A binder at this site on a bacterial AAA-family ATPase faces three kinds of chemistry at once: a helix bearing aromatic and aliphatic side chains, an arginine-rich turn at its end, and an acidic N-terminal loop. It has to cover nonpolar surface without leaving nearby charges short of water or partners. All structures and binding effects described here are computed, and none has been measured.

Target sequence: MVEDVYMDEKIEKYIIDIIFATREPAEYNLQKLQNLIAYGGSPRASISLAKAARAYAFIRRRGYVIPEDVRAVCHDVLRHRIGLTYEAEAENITSEEIITDILNNVIVP

Starting nanobody (VHH): QVQLQESGGGLVQAGGSLRLSCAASAALSRNSIMGWYRQAPGKERAAAAAATYDGITVAADSVKGRFTISRDNAKNTVYLQMNSLKPEDTAVYYCAAPVRSGGLDLYWGQGTQVTVSS

Predicted complex (target, then binder):
């Protein structure tokens, strides 16, 4: 058994929605991010986020993932997997701010 | 049976840095998680940071940006780089790894004391 920490389908969908918001922010009422994100997370980013959320639940001594685990690790996983445009850099907008906006606008299951 | 041995603890002034190491006596599975926990006086043992075999890392909010976990799978070793140390980081730091794939029981090291003075 490779992963002990249970992840419900709703949490899997939540992770996918977060990653998709980095790629198509307009779909999540985040039109302002369209010019700030040069590239969004790949499918590998969703796998990494799921693994990180399971690791966080594990060290919290839980056998299942909750949305708070995903949110707790989201910045660490995504800061290296999304790219910023020149516009974002010129405006001193950080990947952290973009990730925060995404987390505030994707429905939490 | 896996044994974990921590090292690198000690006394350091606030603002300083320490690097903890934890060596496992045998190779762990490719799906293992290794982590650092800490127990301050009078408090419960709490997670500080963990790393998956693949290099995915997690950290508690209280140490994000200051503590960095890394892992050398060839040496079966996990490291905790602690920067910008504060007196509230004073604790015994424990390394942990899973007893078996599929279980939540952990092997624990003996712990290494970290003391941050003002």
């Amino acid at each position: 058994m490779v992963e002990d920490v249970y992840m419900d389908e709703k949490i899997e969908k939540y992770i996918i929605d977060i990653i998709f918001a980095t790629r198509e922010p307009a779909e999540y009422n985040l039109q302002k991010l369209q010019n700030l994100i040069a590239y969004g997370g790949s499918p590998r980013a969703s796998i990494s986020l799921a693994k990180a959320a399971r690791a966080y639940a594990f060290i919290r001594r839980r056998g299942y993932v909750i949305p708070e685990d995903v949110r707790a690790v989201c910045h660490d996983v995504l800061r290296h997997r999304i790219g910023l445009t020149y516009e974002a850099e010129a405006e001193n907008i950080t990947s952290e701010e973009i990730i925060t906006d995404i987390l505030n606008n994707v429905i939490v299951p | 049976q896996v044994q974990l041995q921590e090292s690198g603890g000690g006394l350091v002034q606030a603002g300083g840095s320490l690097r903890l190491s934890c060596a496992a006596s045998a190779a762990l599975s490719r799906n293992s998680i290794m982590g650092w926990y800490r127990q301050a006086p009078g408090k419960e043992r709490a997670a500080a940071a963990a790393a998956t075999y693949d290099g995915i890392t997690v950290a508690a909010d209280s140490v994000k940006g200051r503590f960095t976990i890394s892992r050398d799978n060839a040496k079966n070793t996990v490291y905790l780089q602690m920067n910008s140390l504060k007196p509230e980081d004073t604790a015994v730091y424990y390394c942990a790894a899973p007893v078996r794939s599929g279980g939540l029981d952990l092997y624990w090291g003996q712990g290494t004391q970290v003391t941050v003075s003002s």

Residues are numbered sequentially along each chain, not by an antibody scheme. Every swap is made in the nanobody and compared with the baseline, the best design so far. The first baseline is the starting sequence, which cannot be placed reliably on the target.

## Round 1: P98I + L104G

With P98I + L104G, both in CDR3, the design underperforms in silico. One swap removes proline's backbone constraint and the other replaces leucine with flexible glycine. Neither design has a dependable binding mode, so contacts cannot explain the drop, and both swaps are discarded.

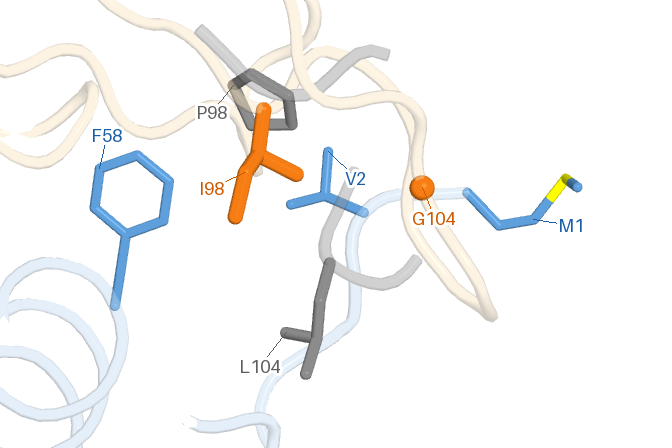
P98I + L104G near target M1, V2 and F58, with old side chains in gray, new ones in orange and target residues in blue. The close-ups each come from a single predicted structure, whose polar contacts are dashed; the text counts only contacts that most of the models share.

## Round 2: T52L + P98Y

Predicted affinity is lower for T52L + P98Y, which puts larger, more hydrophobic side chains in CDR2 and CDR3. The placement remains uncertain. Both pairs so far remove P98, but neither isolates its role, and the starting sequence remains the baseline.

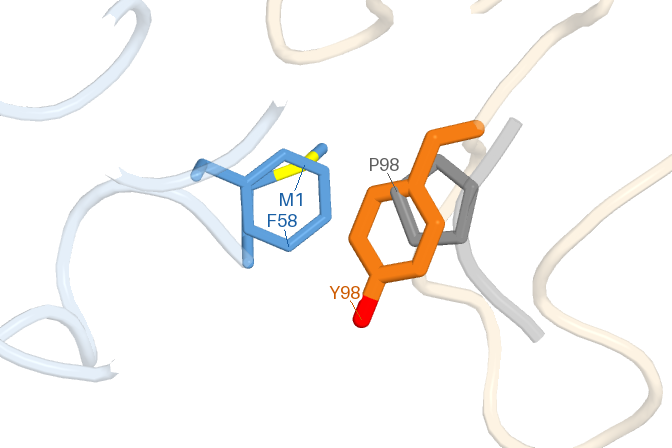
P98Y with target M1 and F58.

## Round 3: S101G

S101G, in CDR3, is predicted to be advantageous and becomes the baseline. The nanobody now has a credible pose, although G101 makes no persistent contact with the target. The effect is presumably indirect: glycine allows backbone angles that are unfavorable for serine, which may help the loop take a suitable shape.

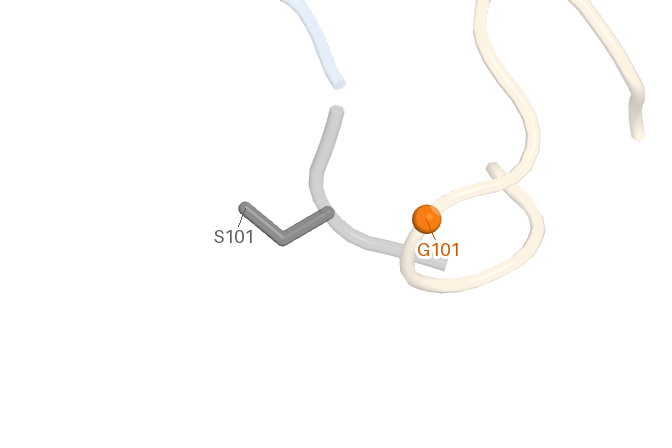
S101G, with no target residue near enough to be drawn.

## Round 4: A97R + L104D

The CDR3 pair A97R + L104D outperforms the baseline in silico and is carried forward. L104 lies against target F58, R61, R62 and G63, with a backbone hydrogen bond to R61, whereas D104 hydrogen-bonds to the backbone of G63. R97 grazes target F58, where A97 has no lasting contact.

The pose also shifts. Nanobody I33 leaves target V2 and A55 for R54 and gains a backbone hydrogen bond to D4, while framework Y37 moves its hydrogen bond from the backbone of target I59 to that of F58. This round alone cannot divide the credit between the swaps.

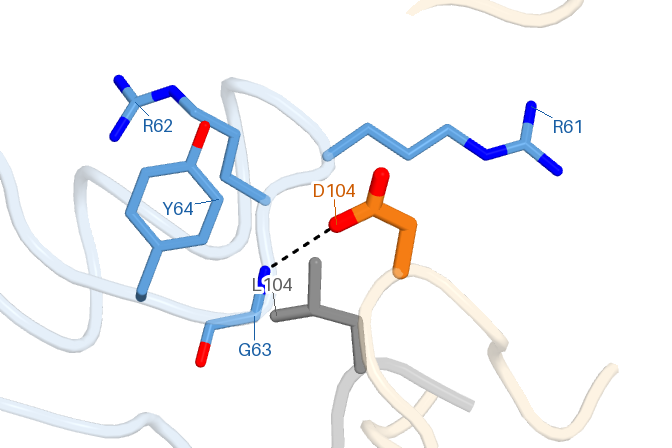
L104D beside target R61, R62, G63 and Y64.

## Round 5: D104L

D104L restores the CDR3 leucine while keeping R97, and the design is predicted to bind far more weakly. Packing against target R62 replaces the hydrogen bond to G63, and nanobody R100 loses its salt bridge to target D4. With R97 present, aspartate is therefore the better choice and stays, probably because a small acidic group suits this basic turn and helps position CDR3.

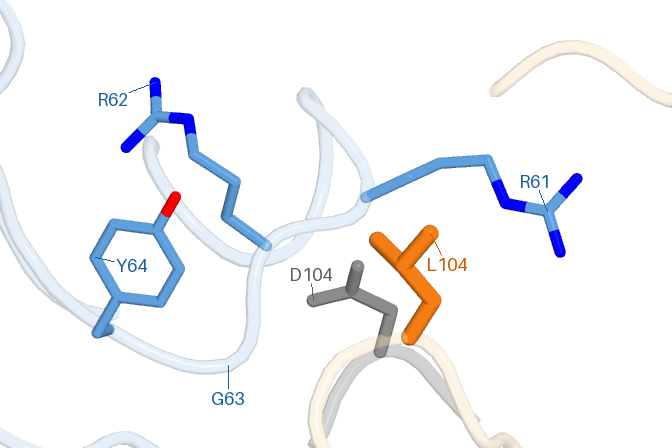
D104L beside target R61, R62, G63 and Y64.

## Round 6: S32K

S32K, in CDR1, is predicted to be highly damaging. Serine only brushes target D4, while lysine packs against it and forms a salt bridge. However, the bridge from nanobody R100 to the same aspartate disappears. The two cations may compete for one partner, so an attractive new ion pair need not be a net gain. S32 is retained.

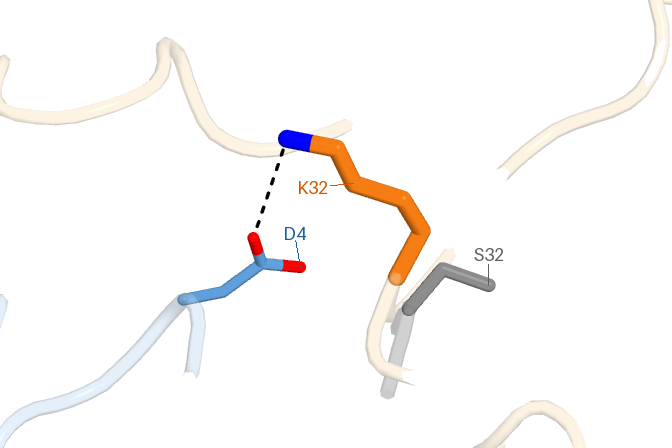
S32K and target D4.

## Round 7: I56S

Predicted affinity is much lower with I56S in CDR2. Isoleucine rests on target S48, K51 and A52, whereas serine only skims S48 and A52 and no longer reaches K51. This stretch of helix appears to need a nonpolar side chain large enough to cover its small residues and the lysine's aliphatic stem. I56 stays.

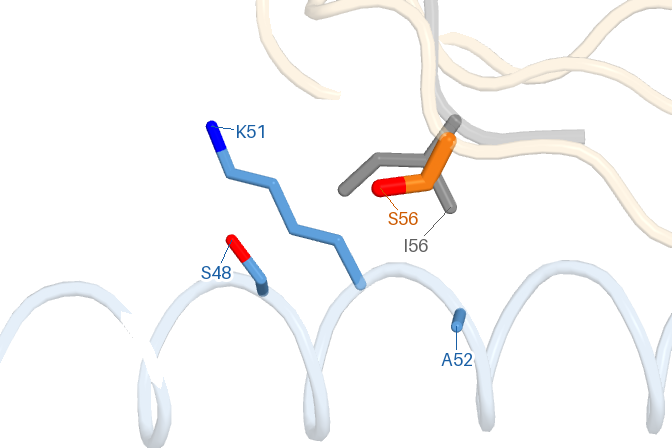
I56S against target S48, K51 and A52.

## Round 8: S32T

The CDR1 swap S32T underperforms by a wide margin in silico and is dropped. Threonine makes the same marginal contact with target D4 as serine, so the contacts offer no explanation. Both replacements at position 32 are larger than serine, which may point to limited room, but charge competition cannot account for both.

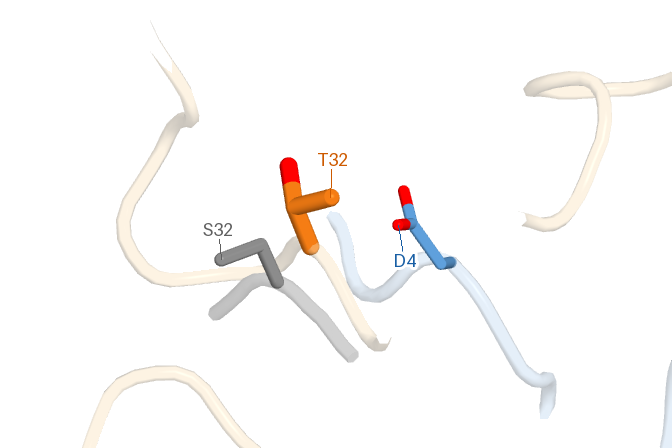
S32T and target D4.

## Round 9: L106I

With L106I in CDR3, the nanobody is predicted to bind more tightly, and this design becomes the baseline. Leucine packs against target F58 alone, while isoleucine reaches both F58 and R61. The side chains are isomers, so the gain probably comes from shape, with the shifted branch fitting against both the ring and the arginine.

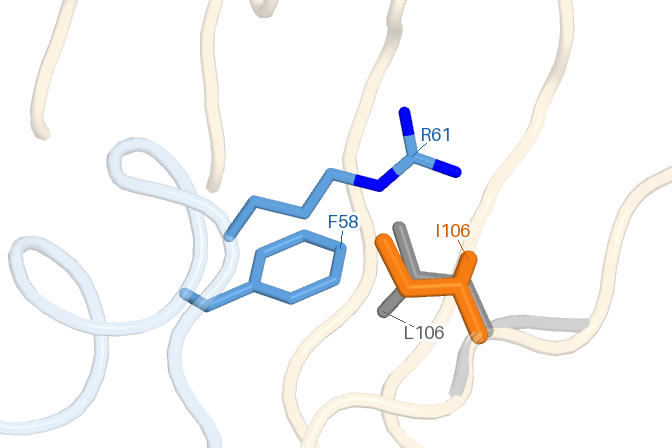
L106I against target F58 and R61.

## Round 10: A59S

A59S, in CDR2, is predicted to be tolerated, with essentially no change. Alanine and serine both make only glancing contact with target I59, suggesting a peripheral position where a hydroxyl matters little. The baseline keeps alanine.

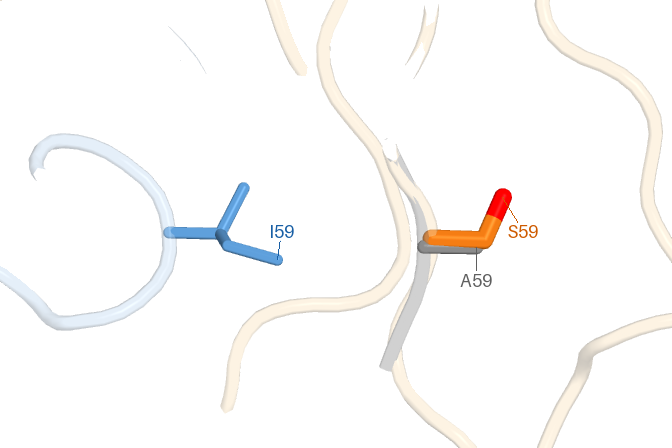
Nanobody A59S near target I59.

## Round 11: D105K

The CDR3 charge reversal D105K leaves predicted affinity about the same and is not adopted. Neither side chain engages the target consistently, which may explain the indifference to charge. Framework R45 gains a backbone hydrogen bond to target R61, without evident benefit.

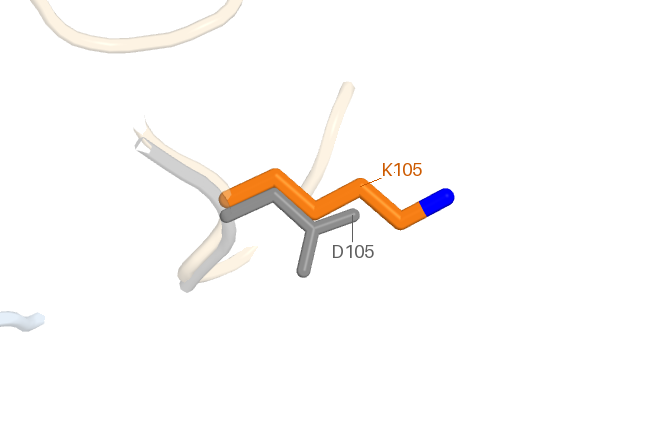
D105K, with no target residue within drawing range.

## Round 12: A50S + G103E

Combining A50S in CDR2 with G103E in CDR3 is predicted to be severely damaging, and neither is kept. S50 preserves alanine's packing on target F58 and adds a hydrogen bond to the backbone of A55. E103 loses glycine's light contact with target G63.

At the N-terminal loop, nanobody N31 moves from target E3 to D4, and R97 gains a salt bridge to E3. Target D4 loses both its hydrogen bond with the I33 backbone and its bridge to R100. Those losses may outweigh the new bonds, though they cannot be assigned to either swap.

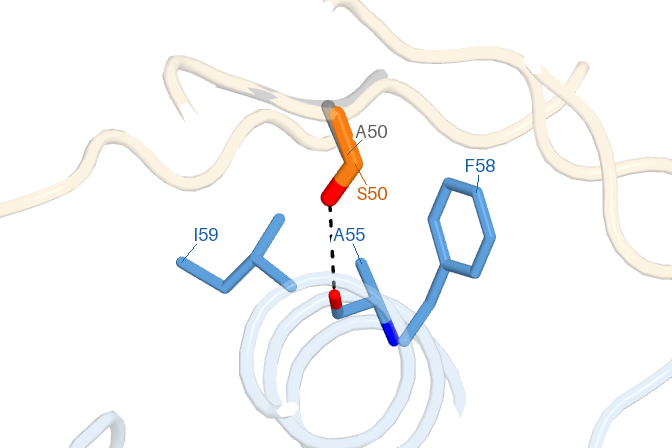
A50S with target A55, F58 and I59.

## Round 13: A50S + R100L

A50S + R100L, in CDR2 and CDR3, is predicted to bind much more weakly and is set aside. S50 again packs on target F58 and bonds to the A55 backbone. R100 packs on target V2 and pairs with D4, whereas L100 only brushes V2, E3 and D4.

Elsewhere, nanobody I33 gains contact with target V5, nanobody K64 pairs with target D76, and nanobody R45 approaches the like-charged target R61. The lost D4 bridge is a plausible cause, but A50S is never tested alone and may contribute.

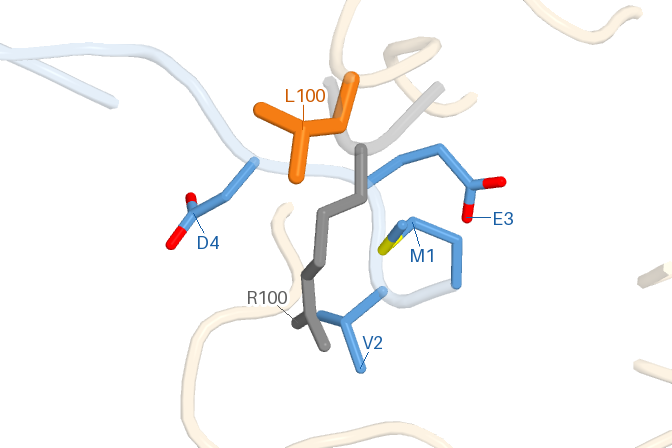
R100L with target M1, V2, E3 and D4.

## Round 14: I33A

For I33A in CDR1, predicted affinity is far lower. I33 packs on target R54 and F58 while its backbone hydrogen-bonds to D4; with alanine, no reliable pose remains. Alanine has the same backbone groups, so the missing nonpolar bulk is the likely cause. I33 is kept.

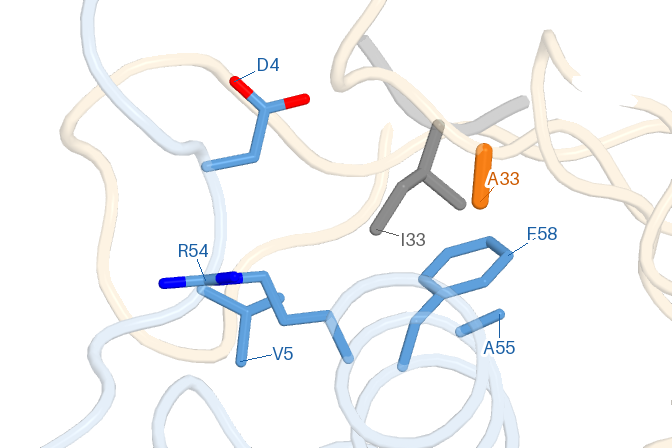
I33A among target D4, V5, R54, A55 and F58.

## Round 15: R100Y

R100Y, in CDR3, underperforms heavily in silico, so arginine stays. Tyrosine maintains the packing on target V2 but cannot form the salt bridge to D4. This single swap suggests that bulk is insufficient here and that the positive charge matters, consistent with the leucine variant of round 13.

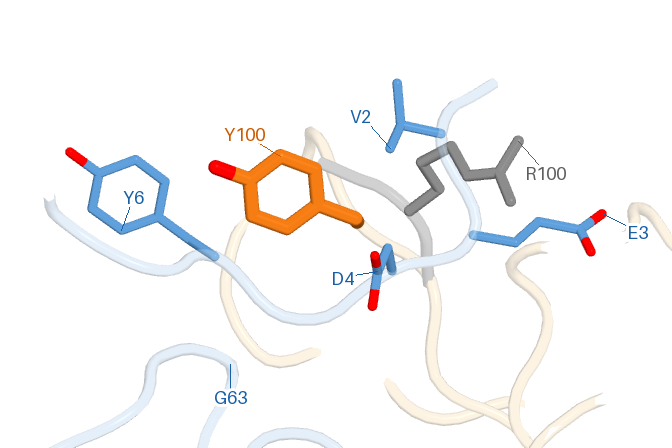
R100Y with target V2, E3, D4, Y6 and G63.

## Round 16: I33L

The CDR1 swap I33L is predicted to be tolerated, performing about as well as the baseline, which is unchanged. Leucine keeps the backbone hydrogen bond to target D4 and the packing on F58, and trades R54 for A55. Nanobody P98 loses contact with target V5. Taken with I33A, this suggests that position 33 needs aliphatic volume more than a particular branching pattern.

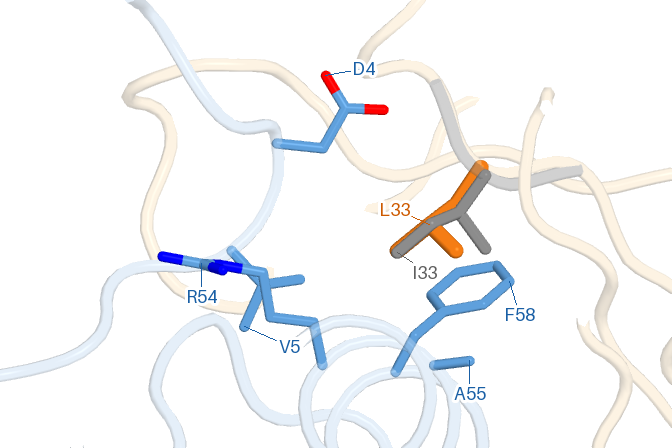
I33L among target D4, V5, R54, A55 and F58.

## Round 17: R97I

Predicted affinity is sharply lower with R97I in CDR3, and the swap is rejected. R97 has only slight contact with target F58, yet the isoleucine variant cannot be docked with confidence. So small a contact does not explain the loss; arginine may instead support the conformation of CDR3.

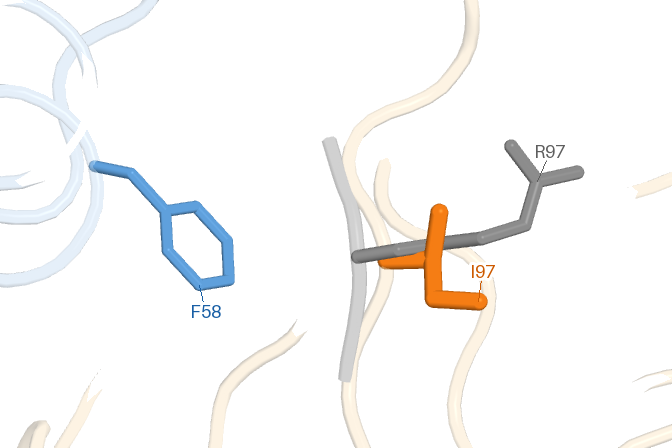
R97I near target F58, with the variant overlaid on the baseline pose.

## Round 18: G35S + V58I

G35S + V58I, in CDR1 and CDR2, is predicted to be strongly damaging and is not retained. In the baseline, G35 lies lightly against target F58, and nanobody V58 packs on target A55, Y56 and I59. The variant has no dependable pose. Both swaps add volume facing the helix, so crowding is plausible, but either could be responsible.

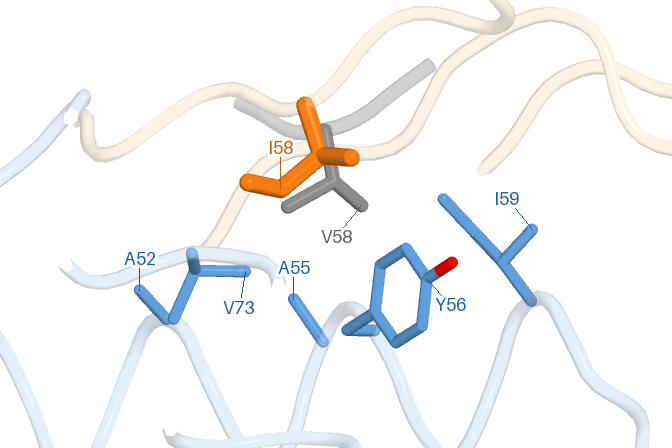
Nanobody V58I with target A52, A55, Y56, I59 and V73.

## The resulting design

The best design overall is that of round 9, carrying A97R + S101G + L104D + L106I, all in CDR3. It far outperforms the starting nanobody in silico, although its modelled interface is only moderately certain.

Final sequence: QVQLQESGGGLVQAGGSLRLSCAASAALSRNSIMGWYRQAPGKERAAAAAATYDGITVAADSVKGRFTISRDNAKNTVYLQMNSLKPEDTAVYYCARPVRGGGDDIYWGQGTQVTVSS

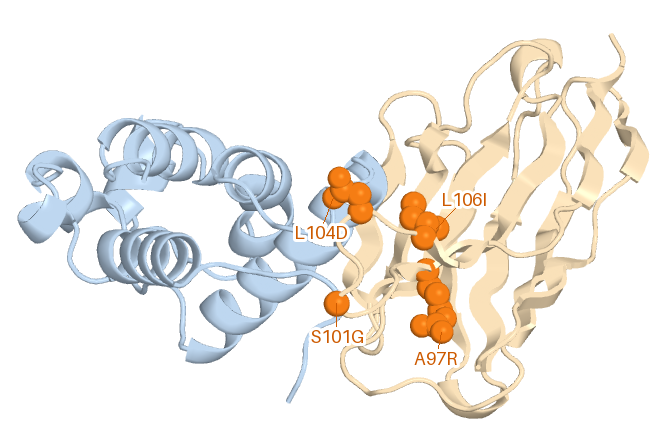
The final complex, with the target in pale blue, the nanobody in pale orange and side chains that differ from the start as orange spheres.

## What the target asks of a binder

The predictions favor nonpolar cover along the helix. Target F58 is the hub, contacted by nanobody I33, Y37, A50, P98 and I106. Position 33 needs a sizeable aliphatic residue, either isoleucine or leucine, while isoleucine is preferred to leucine at 106 and to serine at 56. Nanobody V58 and A47 also pack on the helix, D54 pairs with target K51, and W108 packs on target R61, although these contacts are not tested individually.

On the flanks, the predictions favor specific polar partners: R100 and the position 33 backbone for target D4, and D104 for the backbone of target G63. R97 and G101 are also favored, apparently for indirect reasons, while positions 59 and 105 accept the swaps tried.

The changes to avoid are shrinking nanobody residue 33 or 56, enlarging S32, replacing R97 or D104 with an aliphatic residue, and disrupting the bridge from R100 to target D4. Every variant that loses that bridge is predicted to bind far more weakly, even when it gains hydrogen bonds or salt bridges elsewhere.